# A minibinder against a Halomonas phage gp6-like head-tail connector protein

The starting design is a helical minibinder of 84 residues. Its target is a phage gp6-like head-tail connector protein from Halomonas, or possibly one domain of it.

Target: MELKYITLEMLKHHIFVDHDLDDSIITLYGCTAEQILEDYVTESVFIDEEQTIIKANFQAAVAIYTAILYRNRDETDLNSNNSRSLPRSVTSLIANLRSPTIA

Starting design: SRFEELERRIREAVARFARSQSSDDFEALDRLILQLESEEELRRVVRRFEAYARRNGLSEDVILATSVLFFNAREYLRRREAAQ

Backbone model:
């Protein structure tokens, strides 16, 4: 399982991890965040037709959610997180990637 | 100067995004940051952002989201330099 939309370097930088000991668990939480947010959005996360440039707001949402999962890693059950409501700071960033919910 | 005006607009866009945390304000900030023309300009913007964030107590989410834009701009500038 590999990160699709954000790099491990970016994740480690943003959650202030300066060692390699947690690379596997950070990758796991990052992939989990990517999957959950992929399932949440209804619009493309790419800027271009070739699907090579990821929208920065999607990347930021993944980074924020990964930081939350990593910070709470002793209490995190990855299977149960699929049914939890997403943080408002995450959903606000990617609101434009969801179809309107009003008529 | 061009850079001083851009830096001011970035600071204002950061303030707007910090208040709204909306996708629209985030994308507006992204467009301004991508106008930076060198890693030196980017370094100055990052340093001033960090000071501003500390002084104003910006939320961790705002700091992290904005840092994604800085990382992307740095990669873009490095790719452009390497292609020369």
């Amino acid at each position: 399982m590999e990160l699709k939309y954000i790099t491990l370097e970016m994740l480690k930088h943003h959650i202030f991890v300066d060692h390699d000991l947690d690379d596997s668990i950070i990758t796991l939480y990052g992939c989990t965040a990517e999957q959950i947010l992929e399932d949440y959005v209804t619009e493309s996360v790419f800027i271009d037709e070739e699907q090579t440039i990821i929208k920065a707001n999607f990347q930021a949402a993944v980074a924020i959610y990964t930081a939350i999962l990593y910070r709470n890693r002793d209490e995190t059950d990855l299977n149960s997180n699929n049914s939890r409501s997403l943080p408002r700071s995450v959903t606000s960033l990617i609101a434009n990637l969801r179809s309107p919910t009003i008529a | 100067s061009r850079f001083e005006e851009l830096e001011r607009r970035i600071r204002e866009a950061v303030a707007r995004f910090a208040r709204s945390q909306s996708s629209d304000d985030f994308e507006a900030l992204d467009r301004l940051i991508l106008q930076l023309e060198s890693e030196e300009e980017l370094r100055r913007v990052v340093r001033r952002f960090e000071a501003y964030a500390r002084r104003n107590g910006l939320s961790e989410d705002v700091i992290l989201a904005t840092s994604v834009l800085f990382f992307n701009a740095r990669e873009y500038l490095r790719r452009r330099e390497a292609a020369q």

Binder helix 4 lies across the target's helices, with L64, V68 and F71 covering a surface that includes target M10, H14, A60, A63 and I64. Along its polar edges, binder E60 forms a salt bridge with target R71, while D61 and N72 hydrogen-bond to target S89 and Q59. In a second patch, binder F17 and F26 meet target L93, and Q21, S23 and E27 bond to target S92 or N96.

Every structure and outcome here comes from a prediction model, and nothing has been measured. Each trial is built on the reference, the leading design at that point, and compared with it.

## The contact face of helix 4

Trial 1, E60S+N72Q, is predicted to bind worse. Serine gives up the salt bridge and only grazes target R71. Glutamine keeps the bond to target Q59 and adds contact with A56, while binder F71 loses target E9. The missing charge pair may contribute, but the two mutations cannot be separated. Neither is kept.

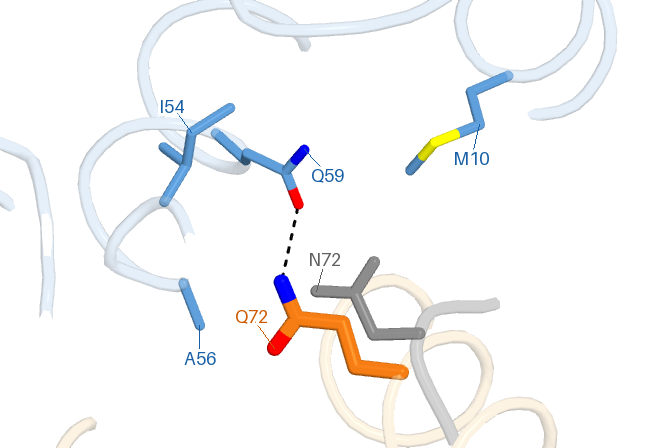
N72Q beside target M10, A56 and Q59, with the old side chain gray, the new one orange and target residues blue. Here and below, any dashes link polar atoms that lie close in one sampled model; the text counts only contacts that most of the models share.

Trial 2 introduces I63Q+F71Y, which is predicted to bind better and becomes the reference. Binder position 63 has no lasting target contact as either residue. The ring at 71 trades target E9 for H13 and H14 while holding M10. Tyrosine, aromatic with a polar tip, plausibly suits this mix of methionine and histidines, though I63Q may share the credit.

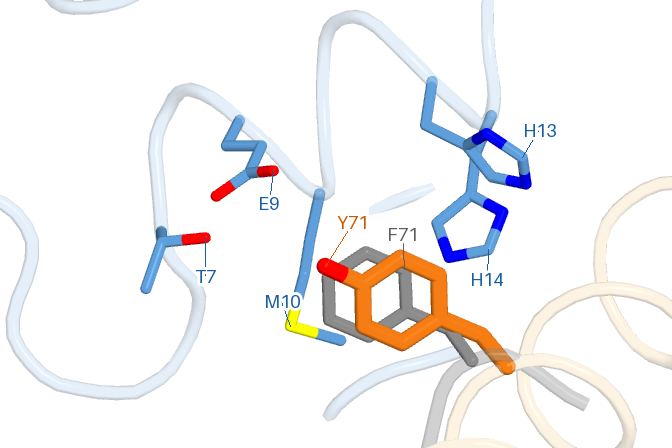
F71Y near target E9, M10, H13 and H14.

With V68L, trial 3 is predicted to bind worse, so valine stays. Leucine retains valine's contacts with target H14 and A60 and also reaches M10, A56 and Q59. Touching more of the target need not mean fitting it better: the longer side chain may crowd a spot where the helices already sit close.

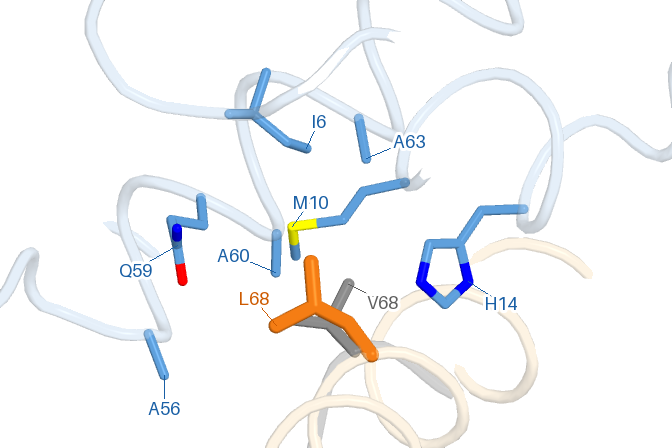
V68L among target M10, H14, A56, Q59 and A60.

## Helices 2 and 4 across both patches

Trial 4, S23D+L64A, is predicted to bind far worse and is dropped. The model cannot place this variant reliably, so its contacts are unknown. In the reference, binder S23 sits against target S92, L93 and N96, and L64 covers target H14, A63 and I64. Alanine would remove much of that hydrophobic cover, and aspartate would put a charge near the target's backbone. Either could be responsible.

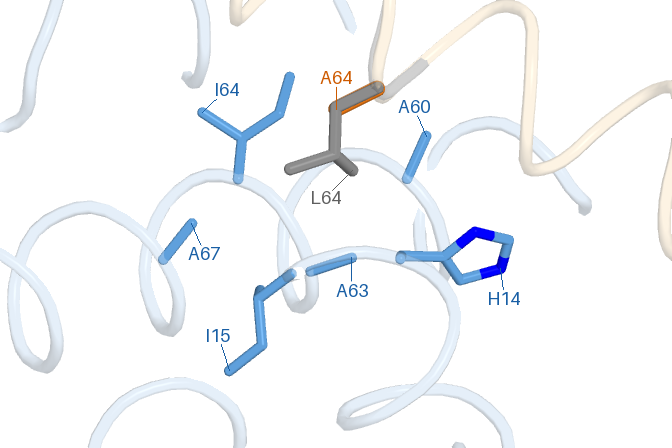
L64A, overlaid on the earlier design's pose, with target H14, I15, A63 and I64.

For E27L+A65Q in trial 5, predicted binding is also far worse, and both are discarded. Leucine exchanges the hydrogen bond to target N96 for contact with N57. Binder A65 only brushed target A60, I64 and L93, whereas glutamine presses against I64 and L93 and bonds to the backbone of S89. Binder S23 gains bonds to the target backbone but loses its packing with L93, and binder D61 and L64 lose target I64 and A63, respectively. These shifts suggest that glutamine wedges into a tight space, although E27L is not excluded.

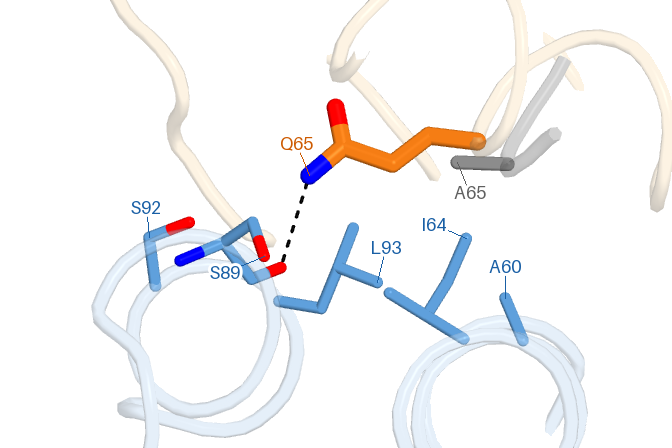
A65Q facing target A60, I64, S89 and L93.

S23A, in trial 6, leaves predicted binding about the same and is not adopted. Like serine, alanine rests against target L93 and N96 and keeps the main-chain bond with S92. That bond needs no side-chain atom, which probably makes the hydroxyl dispensable.

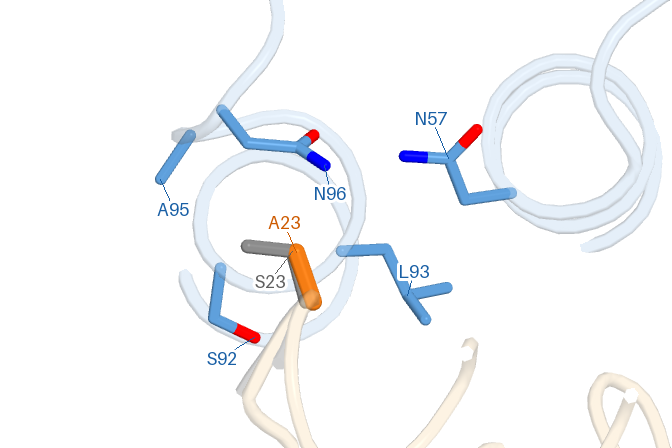
S23A next to target S92, L93 and N96.

Trial 7 tests L64I alone. It is predicted to bind better and takes over as the reference. Isoleucine keeps leucine's contacts with target H14, A63 and I64 and adds I15 and F16, and binder Q63 now meets F16 too. The gain comes despite binder S23 losing target L93 and binder N72 losing its bond to Q59. As the two side chains are isomers, shape is the likely cause: branching next to the backbone seems to direct isoleucine toward the hydrophobic I15 and F16.

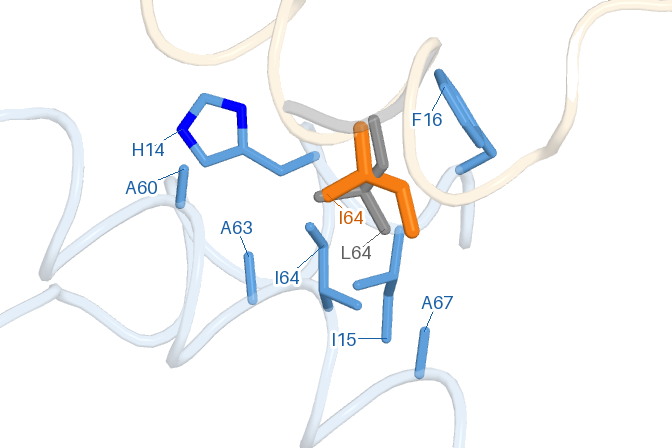
L64I among target H14, I15, F16, A63 and I64.

## The margins on helices 2 and 3

In trial 8, D30N is predicted to bind about as well as the reference and is not retained. Both side chains merely skim target A56, so the charge seems unimportant. Binder N72 regains its bond to target Q59, while binder Q63 loses F16 and binder I64 loses I15, with no evident net effect.

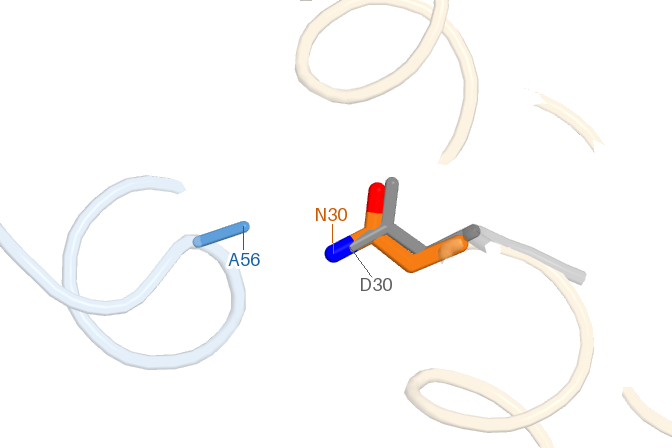
D30N near target A56.

Trial 9 combines D30N+L34M, again with little predicted change, and the reference stands. Binder N30 still skims target A56, and neither residue at 34 holds a target contact. Binder I64 loses target I15 and binder E27 loses its bond to N96, suggesting that neither contact is essential.

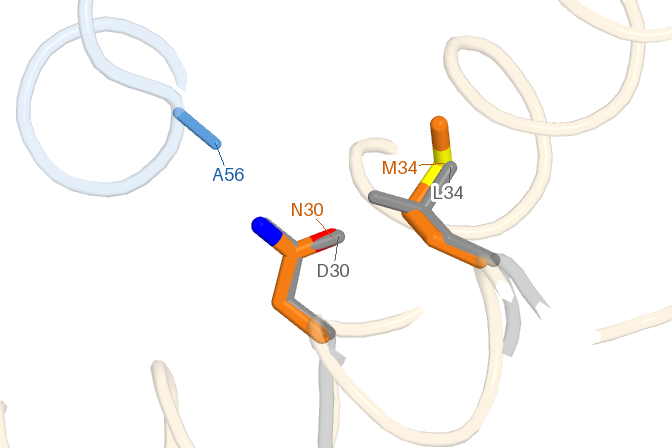
D30N+L34M with target A56.

R43E makes no appreciable difference to predicted binding in trial 10 and is left out. This helix 3 position engages the target with neither charge, so the reversal has no direct partner to attract or repel.

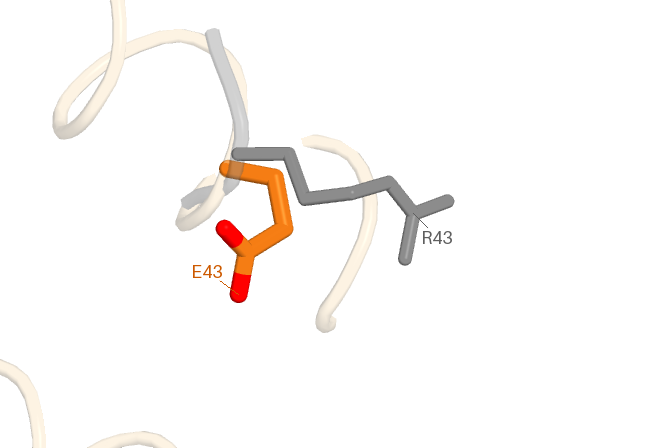
R43E, with no target residue near enough to draw.

## Helix 4 and the loop before helix 2

Trial 11, Q21D+I64V, is predicted to bind worse and is set aside. Binder D21 preserves the bond to target S92 and adds a main-chain bond with L93. Valine still touches target H14, A63 and I64 but no longer I15 or F16. It branches like isoleucine but is a carbon shorter, so lost reach is a reasonable explanation, though Q21D may also matter.

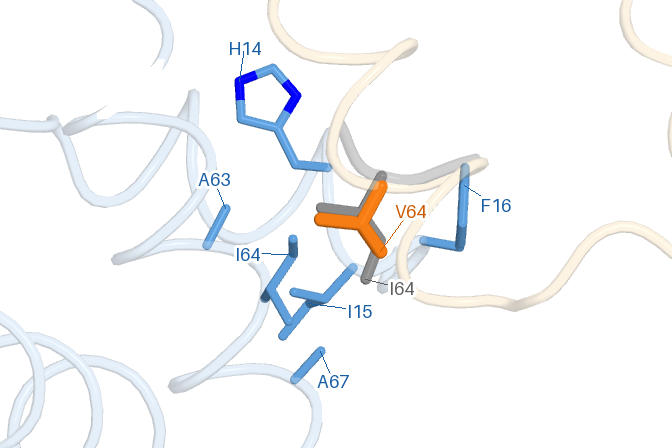
I64V with target H14, I15, F16, A63 and I64.

Predicted binding holds steady with D61E+E75L in trial 12, and neither is carried forward. Glutamate at 61 stays against target I64 and S89 but lacks aspartate's hydrogen bond to S89. Binder position 75 remains outside the interface. The bond appears to contribute little.

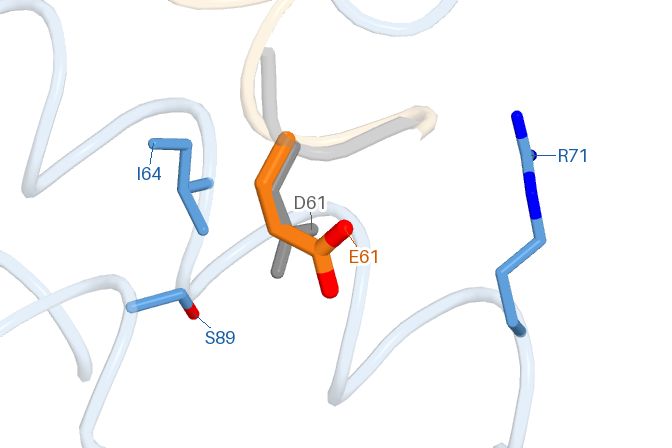
D61E beside target I64, R71 and S89.

Trial 13, T66I, is likewise predicted to bind much as before and is not kept. Although it sits on helix 4, neither side chain makes sustained contact with the target, so the added hydrophobic surface presumably goes unused.

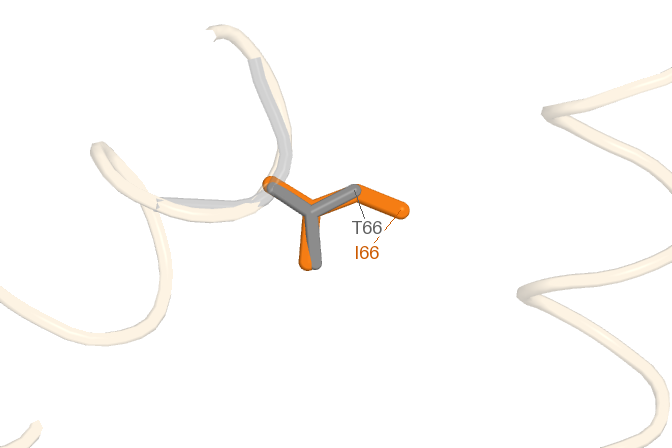
T66I, with no target residue within drawing range.

## Rim positions on helices 2, 3 and 4

In trial 14, S23Y+E60V has about the same predicted binding, leaving the reference in place. Tyrosine keeps serine's main-chain bond with target S92 and contact with N96, and extends to N57. Binder E27 loses its bond to N96, and V60 only grazes target R71. Either the salt bridge is dispensable or tyrosine offsets its loss, so trial 1 cannot simply be blamed on that bridge.

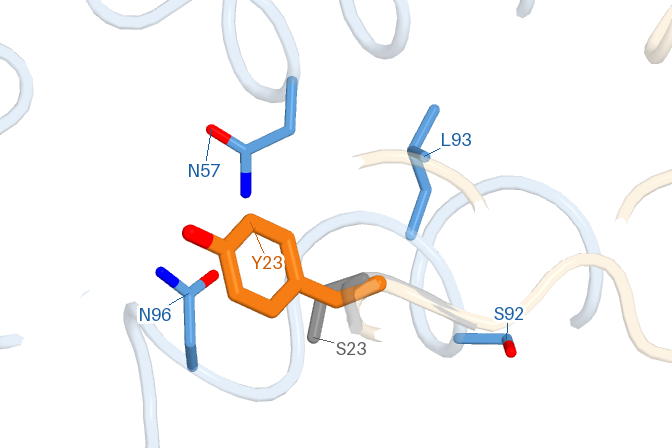
S23Y with target N57, S92, L93 and N96.

E40D+D61E, in trial 15, also leaves predicted binding essentially unchanged and is passed over. Binder position 40 stays clear of the target. E61 again touches target I64 and S89 without the hydrogen bond, supporting the reading of trial 12.

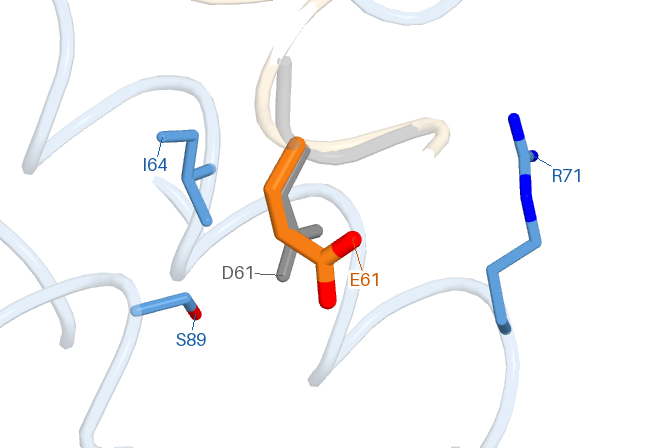
D61E near target I64, R71 and S89.

## Helix 4 against target H13 to F16

Trial 16 makes E27A+I64L and is predicted to bind worse, so both are dropped. Alanine loses the bond to target N96 and makes no lasting contact. Leucine falls back to target H14, A63 and I64, giving up I15 and F16. Binder Q63 also loses F16, while N72 recovers its bond to Q59. Trial 7 already favors isoleucine over leucine, making I64L the likelier cause.

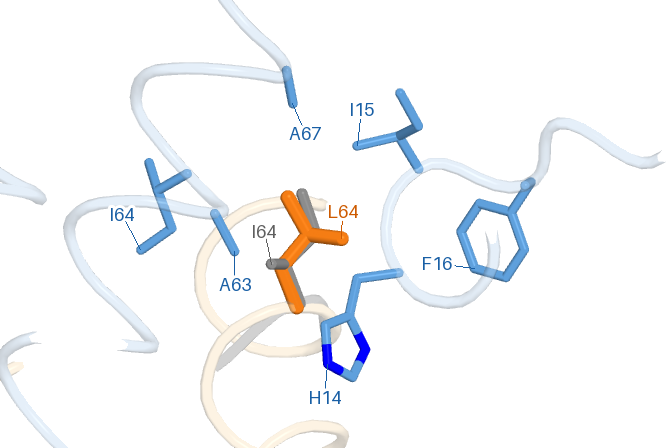
I64L among target H14, I15, F16, A63 and I64.

Worse binding is also predicted for I64T+Y71M in trial 17, which is not kept. Threonine, shorter and more polar than isoleucine, retains target H14, A63 and I64 but loses I15 and F16. Methionine keeps target M10 and H13 but lacks tyrosine's contact with H14. Binder Q63 loses F16 and S67 loses a hydrogen bond to H14, although N72 regains Q59. Both mutations thin the coverage of this stretch, and their shares are unknown.

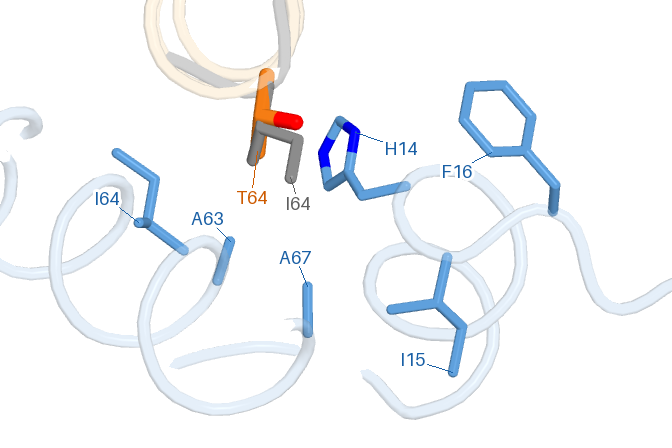
I64T facing target H14, I15, F16, A63 and I64.

## What the target wants from a binder

The best design is the reference from trial 7, carrying I63Q+L64I+F71Y. It is predicted to bind far better than the start, with a confidently modelled interface.

Final design: SRFEELERRIREAVARFARSQSSDDFEALDRLILQLESEEELRRVVRRFEAYARRNGLSEDVQIATSVLFYNAREYLRRREAAQ

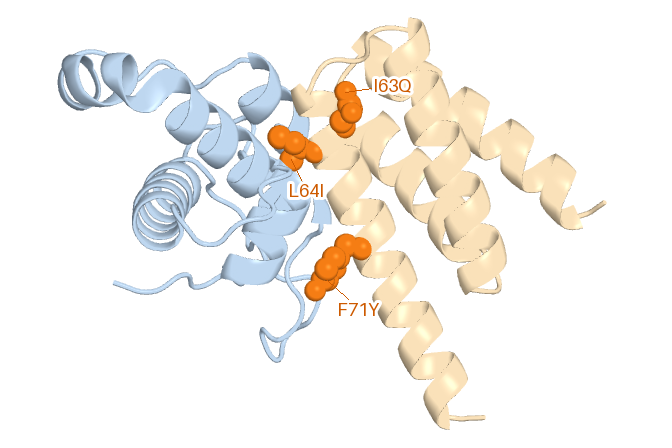
The final complex, with the target pale blue, the binder pale orange and side chains that differ from the start as orange spheres.

The predictions favor a closely fitted helix 4 around target H14. Binder position 64 prefers isoleucine, which reaches target F16 as well as H14, A63 and I64. Position 68 favors compact valine over leucine. Tyrosine at 71 spans target M10, H13 and H14, though it was only introduced together with Q63. In the second patch, binder F17 and F26 supply aromatic cover for target L93, but neither was varied.

The rim appears more forgiving. Binder position 23 keeps its main-chain bond to target S92 as serine, alanine or tyrosine, and position 61 accepts either acidic residue. The tested mutations at 30, 34, 40, 43, 66 and 75 bring no predicted benefit.

The predictions argue against leucine at binder position 64 or 68. With less certainty, because these mutations came in pairs, they also discourage shorter or polar side chains at 64, added bulk at 65, aspartate at 23 and loss of the ring at 71.